# Changing a minibinder against a tail assembly chaperone protein

The target was a tail assembly chaperone protein, or possibly one domain of it.

Target sequence: MKEMMKELKVGNKVYPICFNLNVMEIIQEKYGTLQNWMNSIDKKTKNKNGETSEPDVTALKFGFAEMINEAIDIQNEKNEIKQEPVTLKQVGRIITEIGFTEMTGILTNTINESTQSVEKN

Starting binder sequence: NKAKDDDLTEEDKKELNKLMDKADKASKKDFKSPKEVEKAIKDLQKEFNKVIKKAKKNSKGGLSYEFAMFYTRLNFKLVKLLLQLYYLKLKAQQ

Computed backbone of the complex, before any changes:
């Protein structure tokens, strides 16, 4: 399986991002299953204003951070100049700068490309 | 920068909510093959694009905040499907 890496530009900085078995394992360790992870993010809440979708920002930031940091690790193995891993706070600032909507699209697209890199369905 | 526009008609919101219900049901379905999941994803994306094209026509302008919320909700459902697809492809690869 070939690892697919994308680049995320945030101002002057570029962050690599990918989704692979290492990312899946780390998410599974924290949430039990990948479906549990997504159910935490895709959570519908009911309040006095009616039903609403209120994502768990912690779960979203965790998965996004792990996808970036795995890609950084892969990149660092090939480069002399090392990029530092991102923290959850830095991921929060990245999401604030690019916007929540763009972030969710990047998440979807990165995982989608990973499914297409798997050898022959 | 957010262009505030509450231009989704009640009809368009109703259609988008029906699509979200369809996407939710699909995301919970236990598919047996990668091709079935790929088709479900493709069909949902096509339906979303159709509704959004219609909504843009009705709004006389851009869709911003409400579109972003439905787009985000759809993406979460698609990720659930994509994760099932990933698993099925890995399983078939052995």

Every structure and binding outcome described here was predicted by computation, and none was measured.

## Trial 1: Ile41 to Ala and Ala68 to Ser

Changing binder Ile41 to Ala and Ala68 to Ser gave a predicted gain, and this design became the template for further changes. Position 41, in helix 2, never held steady contact with the target, and position 68, in helix 3, only grazed target Thr101 before and after. The benefit may have been indirect: farther along helix 3, Leu78 and Leu83 reached target Thr108 and Met38, and Tyr86 hydrogen-bonded to the backbone of target Leu21.

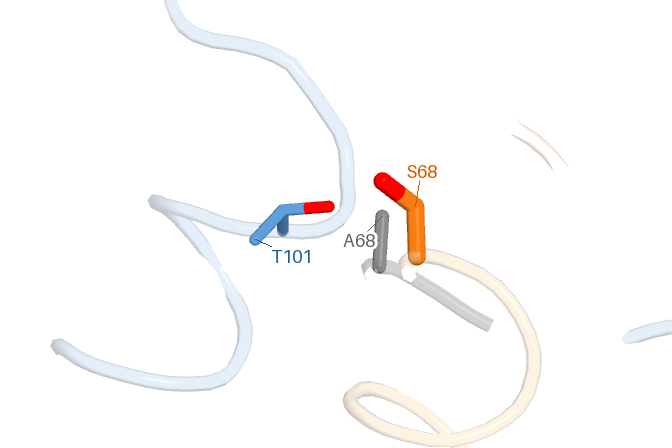
Binder Ala68 to Ser beside target Thr101, with the old side chain gray, the new one orange and target residues blue. Each close-up shows one of several predicted models, with close polar atoms joined by dashes; the discussion ignores those that don't recur across predictions.

## Trial 2: Lys77 to His and Tyr86 to Thr

With Lys77 changed to His and Tyr86 to Thr, predicted binding was weaker, so the template stood. Lys77 had formed a salt bridge with target Asp42, which the shorter, mostly neutral histidine hardly reached. The Tyr86 ring had spread across target Phe19, Asn20, Met24, Ser114, Thr115 and Val118, whereas threonine managed only Met24 and a hydrogen bond to Thr115. Either loss could have been responsible.

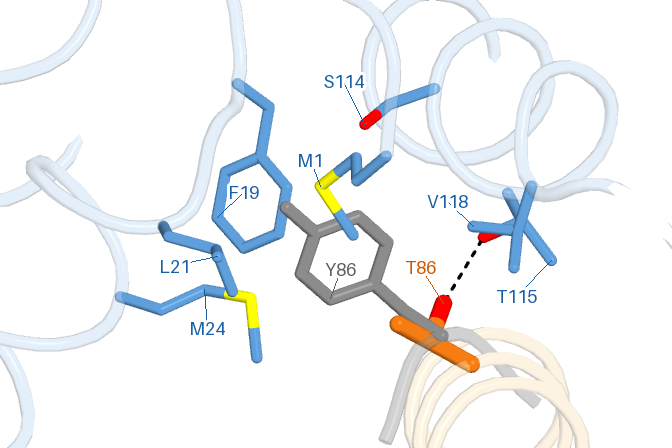
Binder Tyr86 to Thr, with target Phe19, Leu21, Met24, Ser114, Thr115 and Val118.

## Trial 3: Gln93 to His

Replacing Gln93 with His left predicted binding about the same, and the template was kept. At this far end of helix 3, both side chains merely brushed target Val118 and Asn121, so there was probably little to lose.

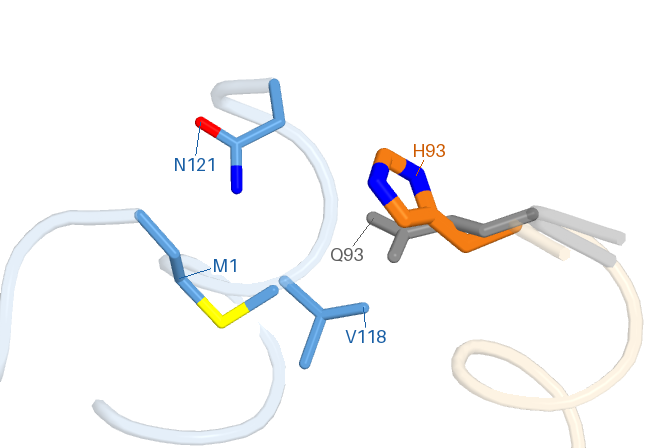
Binder Gln93 to His near target Val118 and Asn121.

## Trial 4: Asn75 to Thr and Lys80 to Tyr

Asn75 to Thr, together with Lys80 to Tyr, produced a large predicted loss and was discarded. Asn75 had hydrogen-bonded to target Thr108, which threonine scarcely contacted. Lys80 had lain along target Met38, hydrogen-bonding to Asn39 and pairing with Asp42. Tyrosine leaned against target Leu34, Gln35 and Met38 but replaced neither polar interaction. The binder shifted, suggesting that these polar links had helped set the register of helix 3.

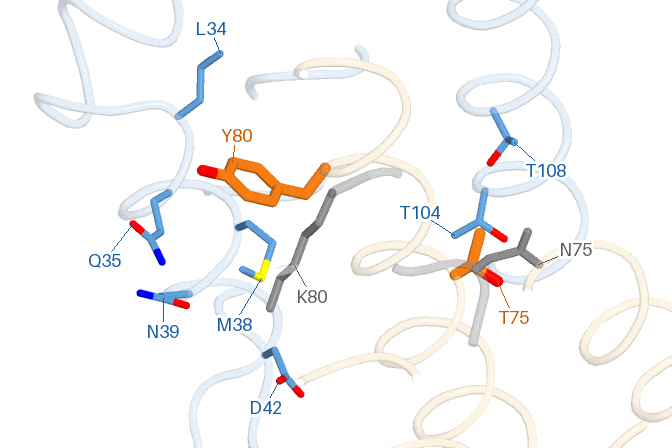
Binder Lys80 to Tyr and Asn75 to Thr, with target Met38, Asn39, Asp42, Thr104 and Thr108.

## Trial 5: Lys80 to Asp and Leu85 to Ala

Predicted binding was far weaker after Lys80 was changed to Asp and Leu85 to Ala, and neither change was retained. The binder could not be placed reliably, so there were no new contacts to read. Aspartate would presumably have faced target Asp42 with a repelling charge, while alanine removed most of the side chain that had rested on target Thr115.

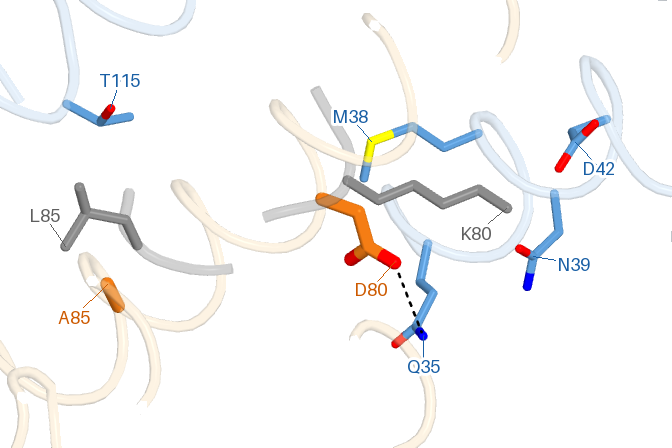
Binder Lys80 to Asp and Leu85 to Ala, with target Asn39, Asp42 and Thr115.

## Trial 6: Leu78 to Phe and Leu82 to Ser

The pairing of Leu78 to Phe with Leu82 to Ser brought a predicted loss, leaving the template in place. The leucines had sat against target Thr108 and Asn112, respectively. Phenylalanine only skimmed Asn112, while serine hydrogen-bonded to it. The binder also moved, pulling its Phe76 off target Asp42, Pro55 and Thr104. The new hydrogen bonding apparently could not make up for the disturbed packing.

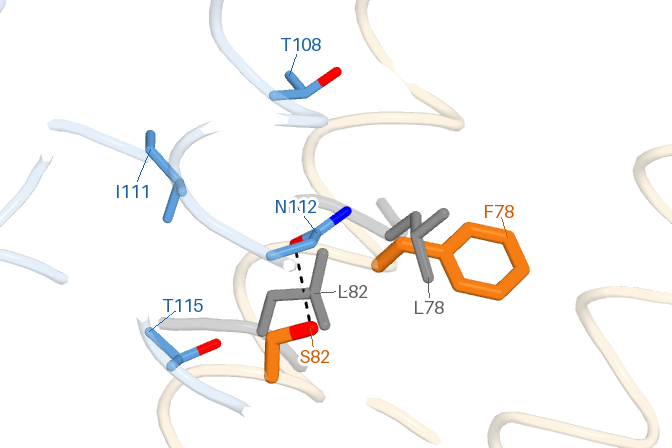
Binder Leu82 to Ser and Leu78 to Phe, with target Thr108, Ile111, Asn112 and Thr115.

## Trial 7: Tyr87 to Gln

When Tyr87 alone became Gln, predicted binding was stronger, and this became the new template. Tyrosine had leaned on target Met24, whereas glutamine lay against target Leu34. Elsewhere, binder Asn17 and Tyr65 gained hydrogen bonds to target Lys46 and Glu54. A slimmer polar side chain may have let the helix settle better, although the local contacts alone did not explain the gain.

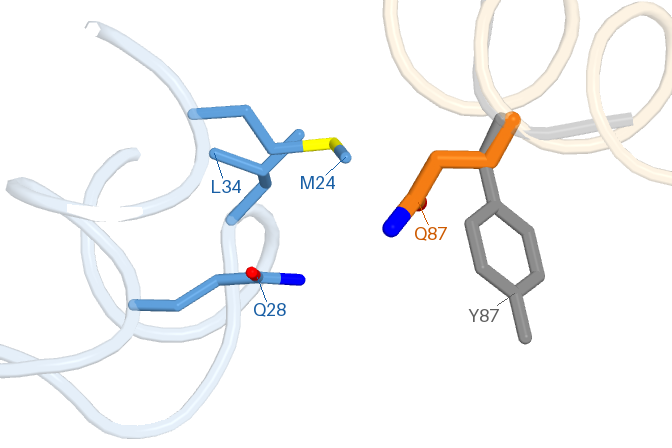
Binder Tyr87 to Gln, with target Met24, Gln28 and Leu34.

## Trial 8: Lys89 to Trp

Tryptophan in place of Lys89 led to weaker predicted binding and was not carried forward. Both residues contacted target Val118 and Glu119, but only lysine formed a salt bridge with Glu119 and a hydrogen bond to the backbone of Thr115. As this was a lone change, it suggested that charge and a flexible hydrogen-bond donor mattered more here than nonpolar bulk.

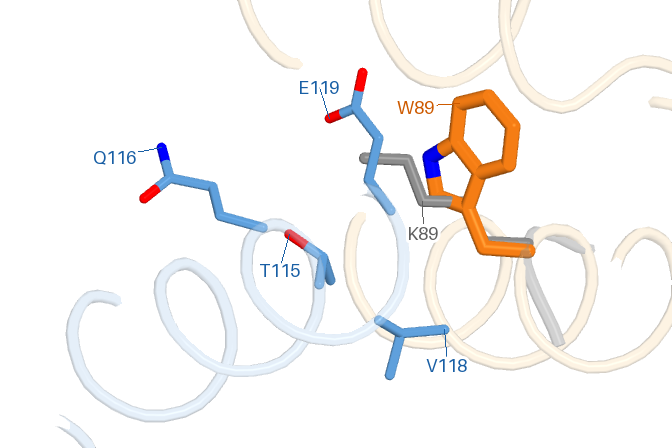
Binder Lys89 to Trp, with target Thr115, Gln116, Val118 and Glu119.

## Trial 9: Ser68 to Lys and Gln87 to His

A predicted loss followed the changes of Ser68 to Lys and Gln87 to His, so both were dropped. In this template Ser68 hydrogen-bonded to target Thr101, which the long lysine only grazed. Histidine gave up glutamine's contact with target Leu34 for a faint one with Met24. Each position lost something, and their shares could not be separated.

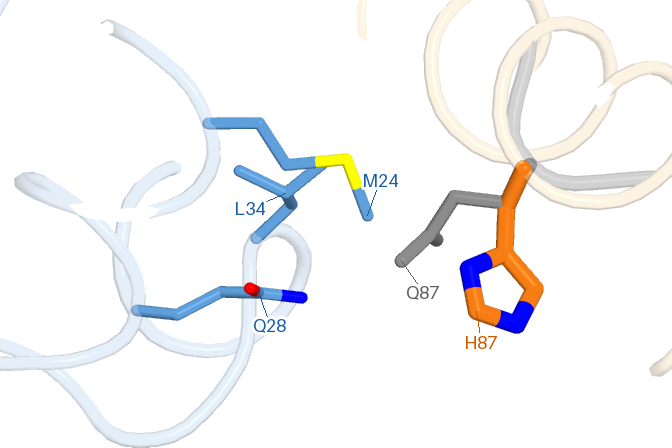
Binder Gln87 to His, with target Met24, Gln28 and Leu34.

## Trial 10: Leu82 to Gln and Tyr86 to Phe

Changing Leu82 to Gln and Tyr86 to Phe made predicted binding much weaker, and the template stayed. Glutamine remained against target Asn112 and added a hydrogen bond to Thr115. Phenylalanine kept target Met24, Thr115 and Val118 and reached Met1, but it lost Phe19, Ser114 and the hydrogen bond to the Leu21 backbone. The tyrosine hydroxyl may have positioned the ring, though a polar residue at 82 could also have been costly.

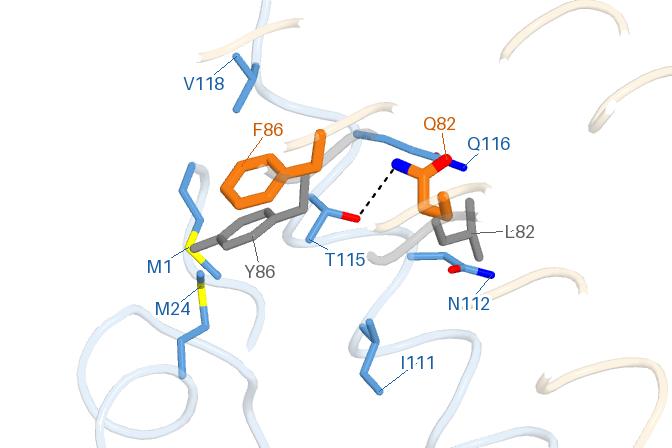
Binder Tyr86 to Phe and Leu82 to Gln, with target Met24, Asn112, Thr115 and Val118.

## Trial 11: Gln93 to Ala

Trimming Gln93 to Ala made no real difference to predicted binding, and the template kept glutamine. Light contact with target Val118 and Asn121 gave way to equally light contact with Glu119, Lys120 and Asn121. Like the histidine trial, this implied that the side chain contributed little.

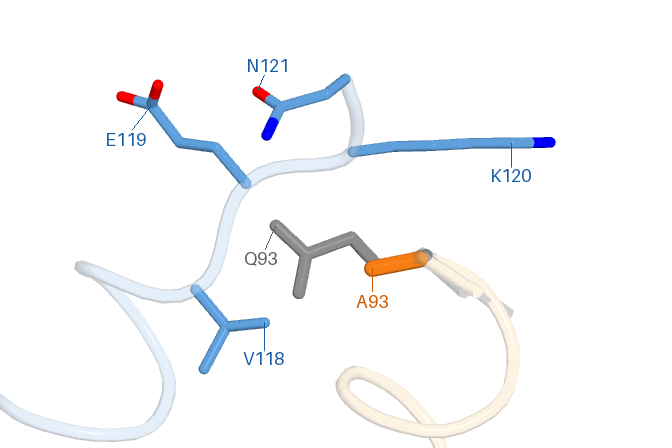
Binder Gln93 to Ala, with target Val118, Glu119, Lys120 and Asn121.

## Trial 12: Phe70 to Lys and Phe76 to Leu

Phe70 to Lys, combined with Phe76 to Leu, yielded a predicted gain, and both entered the template. Phe70 had touched Thr52 in a target loop, while lysine made no lasting contact. Leu76 preserved the packing against target Met38, Ile41, Asp42 and Thr104 but let go of Pro55, Leu60 and Leu107. Meanwhile binder Thr72 gained contact with target Phe100 and a hydrogen bond to the Thr101 backbone. Less bulk may have allowed closer seating, but neither change was tested alone.

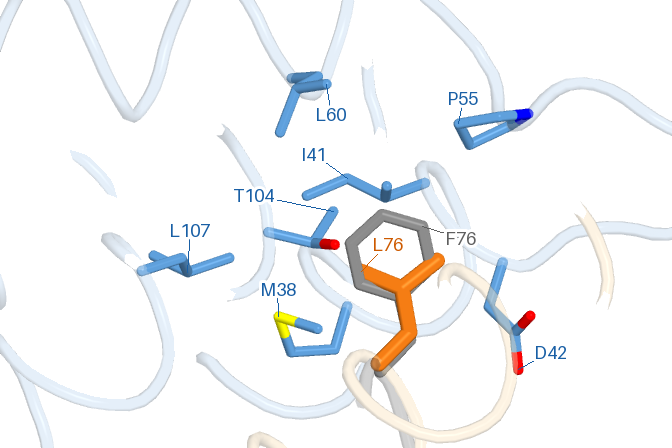
Binder Phe76 to Leu, with target Met38, Ile41, Asp42, Pro55, Leu60, Thr104 and Leu107.

## Trial 13: Thr72 to Leu

The single change of Thr72 to Leu caused a large predicted loss and was rejected. Threonine had fitted among target Pro55, Phe100 and Thr104 while hydrogen-bonding to the Thr101 backbone. Leucine kept only Pro55 and Thr104, and binder Tyr65 came away from target Glu54. This spot seemed to need a small side chain with a hydroxyl, despite its partly nonpolar surroundings.

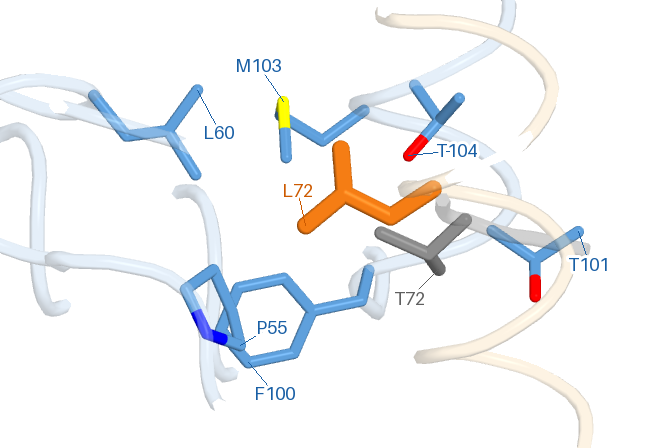
Binder Thr72 to Leu, with target Pro55, Phe100, Thr101 and Thr104.

## Trial 14: Arg73 to Gln and Lys80 to Met

With Arg73 changed to Gln and Lys80 to Met, predicted binding was far weaker, and the template was retained. Arginine had paired with target Asp42 and hydrogen-bonded to the backbone of Asp42, Lys43 and Glu54, whereas glutamine just brushed Thr52 and Ser53. Methionine preserved lysine's packing against target Met38 but not its links to Asn39 and Asp42. Stripping positive charge from around Asp42 was the likely cost.

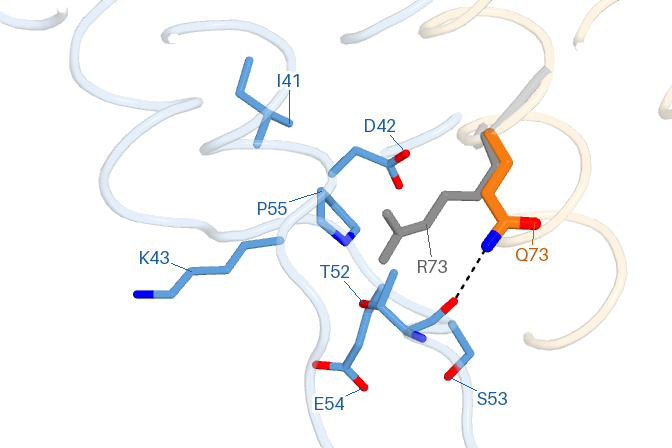
Binder Arg73 to Gln, with target Asp42, Lys43, Thr52, Ser53 and Glu54.

## Trial 15: Met69 to Ala and Leu82 to Met

Met69 to Ala and Leu82 to Met together gave a predicted loss, so neither was adopted. Met69 had spanned target Ser53, Glu54 and Phe100, while alanine touched only Thr52. Methionine at 82 stayed on target Asn112 but traded Thr108 for Ile111, and binder Leu78 also left Thr108. Thinner packing at either site could have accounted for the result.

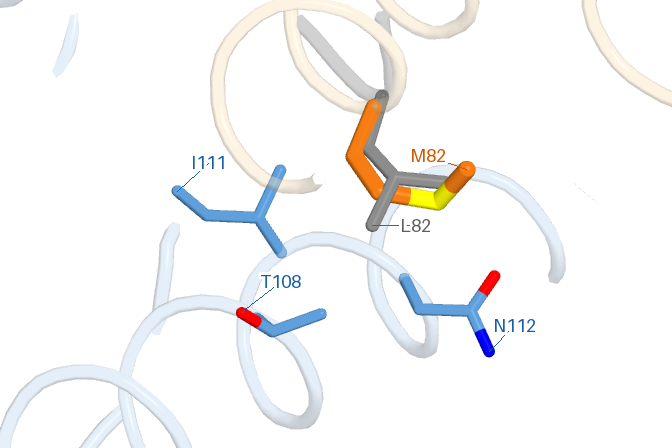
Binder Leu82 to Met, with target Thr108, Ile111 and Asn112.

## Trial 16: Val79 to Thr

Predicted binding was essentially unchanged by Val79 to Thr, and valine stayed in the template. Threonine, nearly the same shape, kept the contacts with target Met38 and Leu107 and turned the one with Thr108 into a hydrogen bond. That bond may have just repaid the cost of putting a hydroxyl in a nonpolar setting.

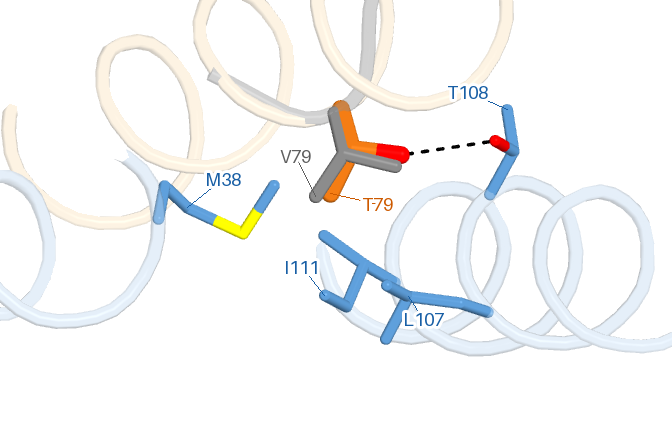
Binder Val79 to Thr, with target Met38, Leu107, Thr108 and Ile111.

## Trial 17: Leu85 to Ile and Gln87 to Met

Changing Leu85 to Ile and Gln87 to Met weakened predicted binding, and the template held. Isoleucine still rested on target Thr115, and methionine added Met24 to the existing contact with Leu34, so the local contacts offered no explanation. Farther away, binder Arg73 and Lys77 each loosened their hold on target Asp42, which may have contributed.

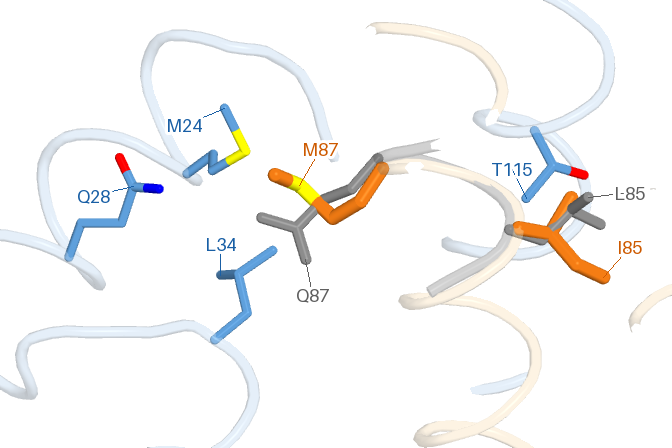
Binder Gln87 to Met and Leu85 to Ile, with target Met24, Gln28, Leu34 and Thr115.

## Trial 18: Gln45 to Met

Gln45 to Met, in helix 2, gave neither a predicted gain nor a loss and was not kept. Glutamine had been at the edge of contact with target Thr108, and methionine settled against Asn112. An extra contact from outside the main binding helix seemed to be worth little.

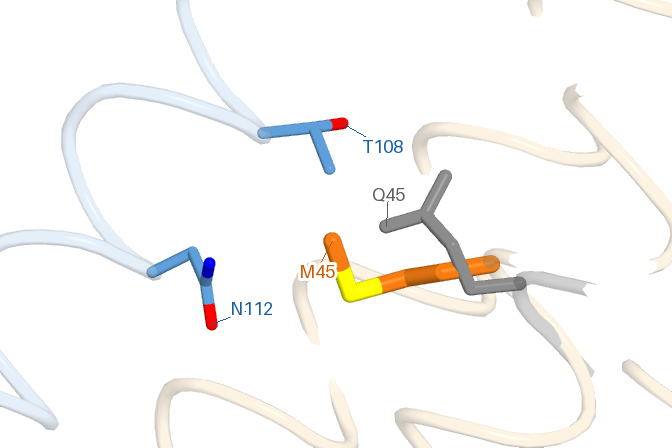
Binder Gln45 to Met, with target Thr108 and Asn112.

## Trial 19: Lys77 to Gln and Leu83 to His

A large predicted loss came with Lys77 to Gln and Leu83 to His, and the template remained. Glutamine lost the salt bridge to target Asp42 and only skirted Gln35. Leu83 had nestled among target Phe19, Leu34, Trp37, Met38 and Ile111, but histidine lay against Leu21, with the binder in a different pose. That hydrophobic pocket probably disfavored a polar ring, although the lost charge may also have mattered.

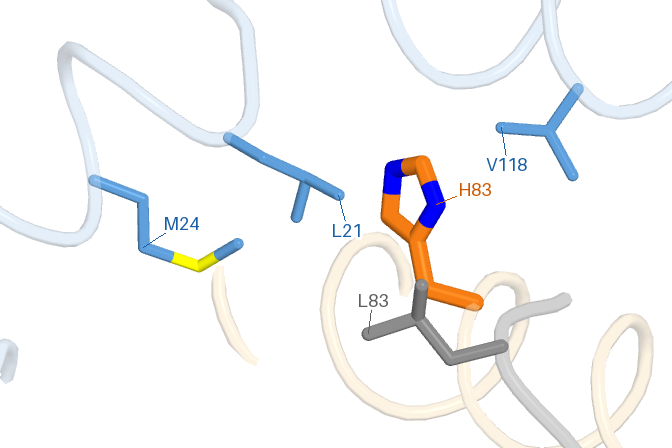
Binder Leu83 to His, with the old binder laid onto the new pose, and target Leu21, Met24 and Val118.

## The resulting design

The best design came from trial 12 and carried Ile41 to Ala, Ala68 to Ser, Phe70 to Lys, Phe76 to Leu and Tyr87 to Gln. Its predicted binding was far stronger than that of the starting binder, and its interface was modelled with confidence.

Final binder sequence: NKAKDDDLTEEDKKELNKLMDKADKASKKDFKSPKEVEKAAKDLQKEFNKVIKKAKKNSKGGLSYEFSMKYTRLNLKLVKLLLQLYQLKLKAQQ

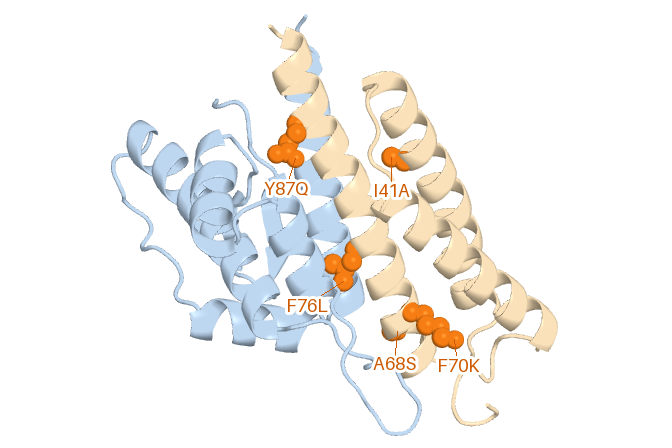
The final complex, with the target pale blue, the binder pale orange and side chains that differ from the start as orange spheres.

## What this target wants from a binder

The predictions favored an interface carried by binder helix 3, with a nonpolar middle: Leu76 and Val79 against target Met38, Leu83 in the pocket by Trp37, and Leu78 and Leu82 along Thr108 and Asn112. Tyr86 extended this surface toward target Met24 and Val118, and Met69 toward Phe100.

Around it, the predictions favored positive charge, with binder Arg73, Lys77 and Lys80 facing target Asp42 and Lys89 facing Glu119. They also favored compact polar residues, namely Thr72, Ser68 and Asn75 near target Thr101 and Thr104, and Gln87 against Leu34. Single changes gave the clearest evidence for Thr72, Gln87 and Lys89, while the other preferences rested on paired changes and modelled contacts. Position 93 tolerated His or Ala, 45 tolerated Met and 79 tolerated Thr.

The changes to avoid, by these predictions, were removing or reversing the positive charges, putting a larger nonpolar residue at 72, making 82 or 83 polar, and replacing Tyr86. Extra bulk or an added hydrogen bond did not by itself bring a predicted gain.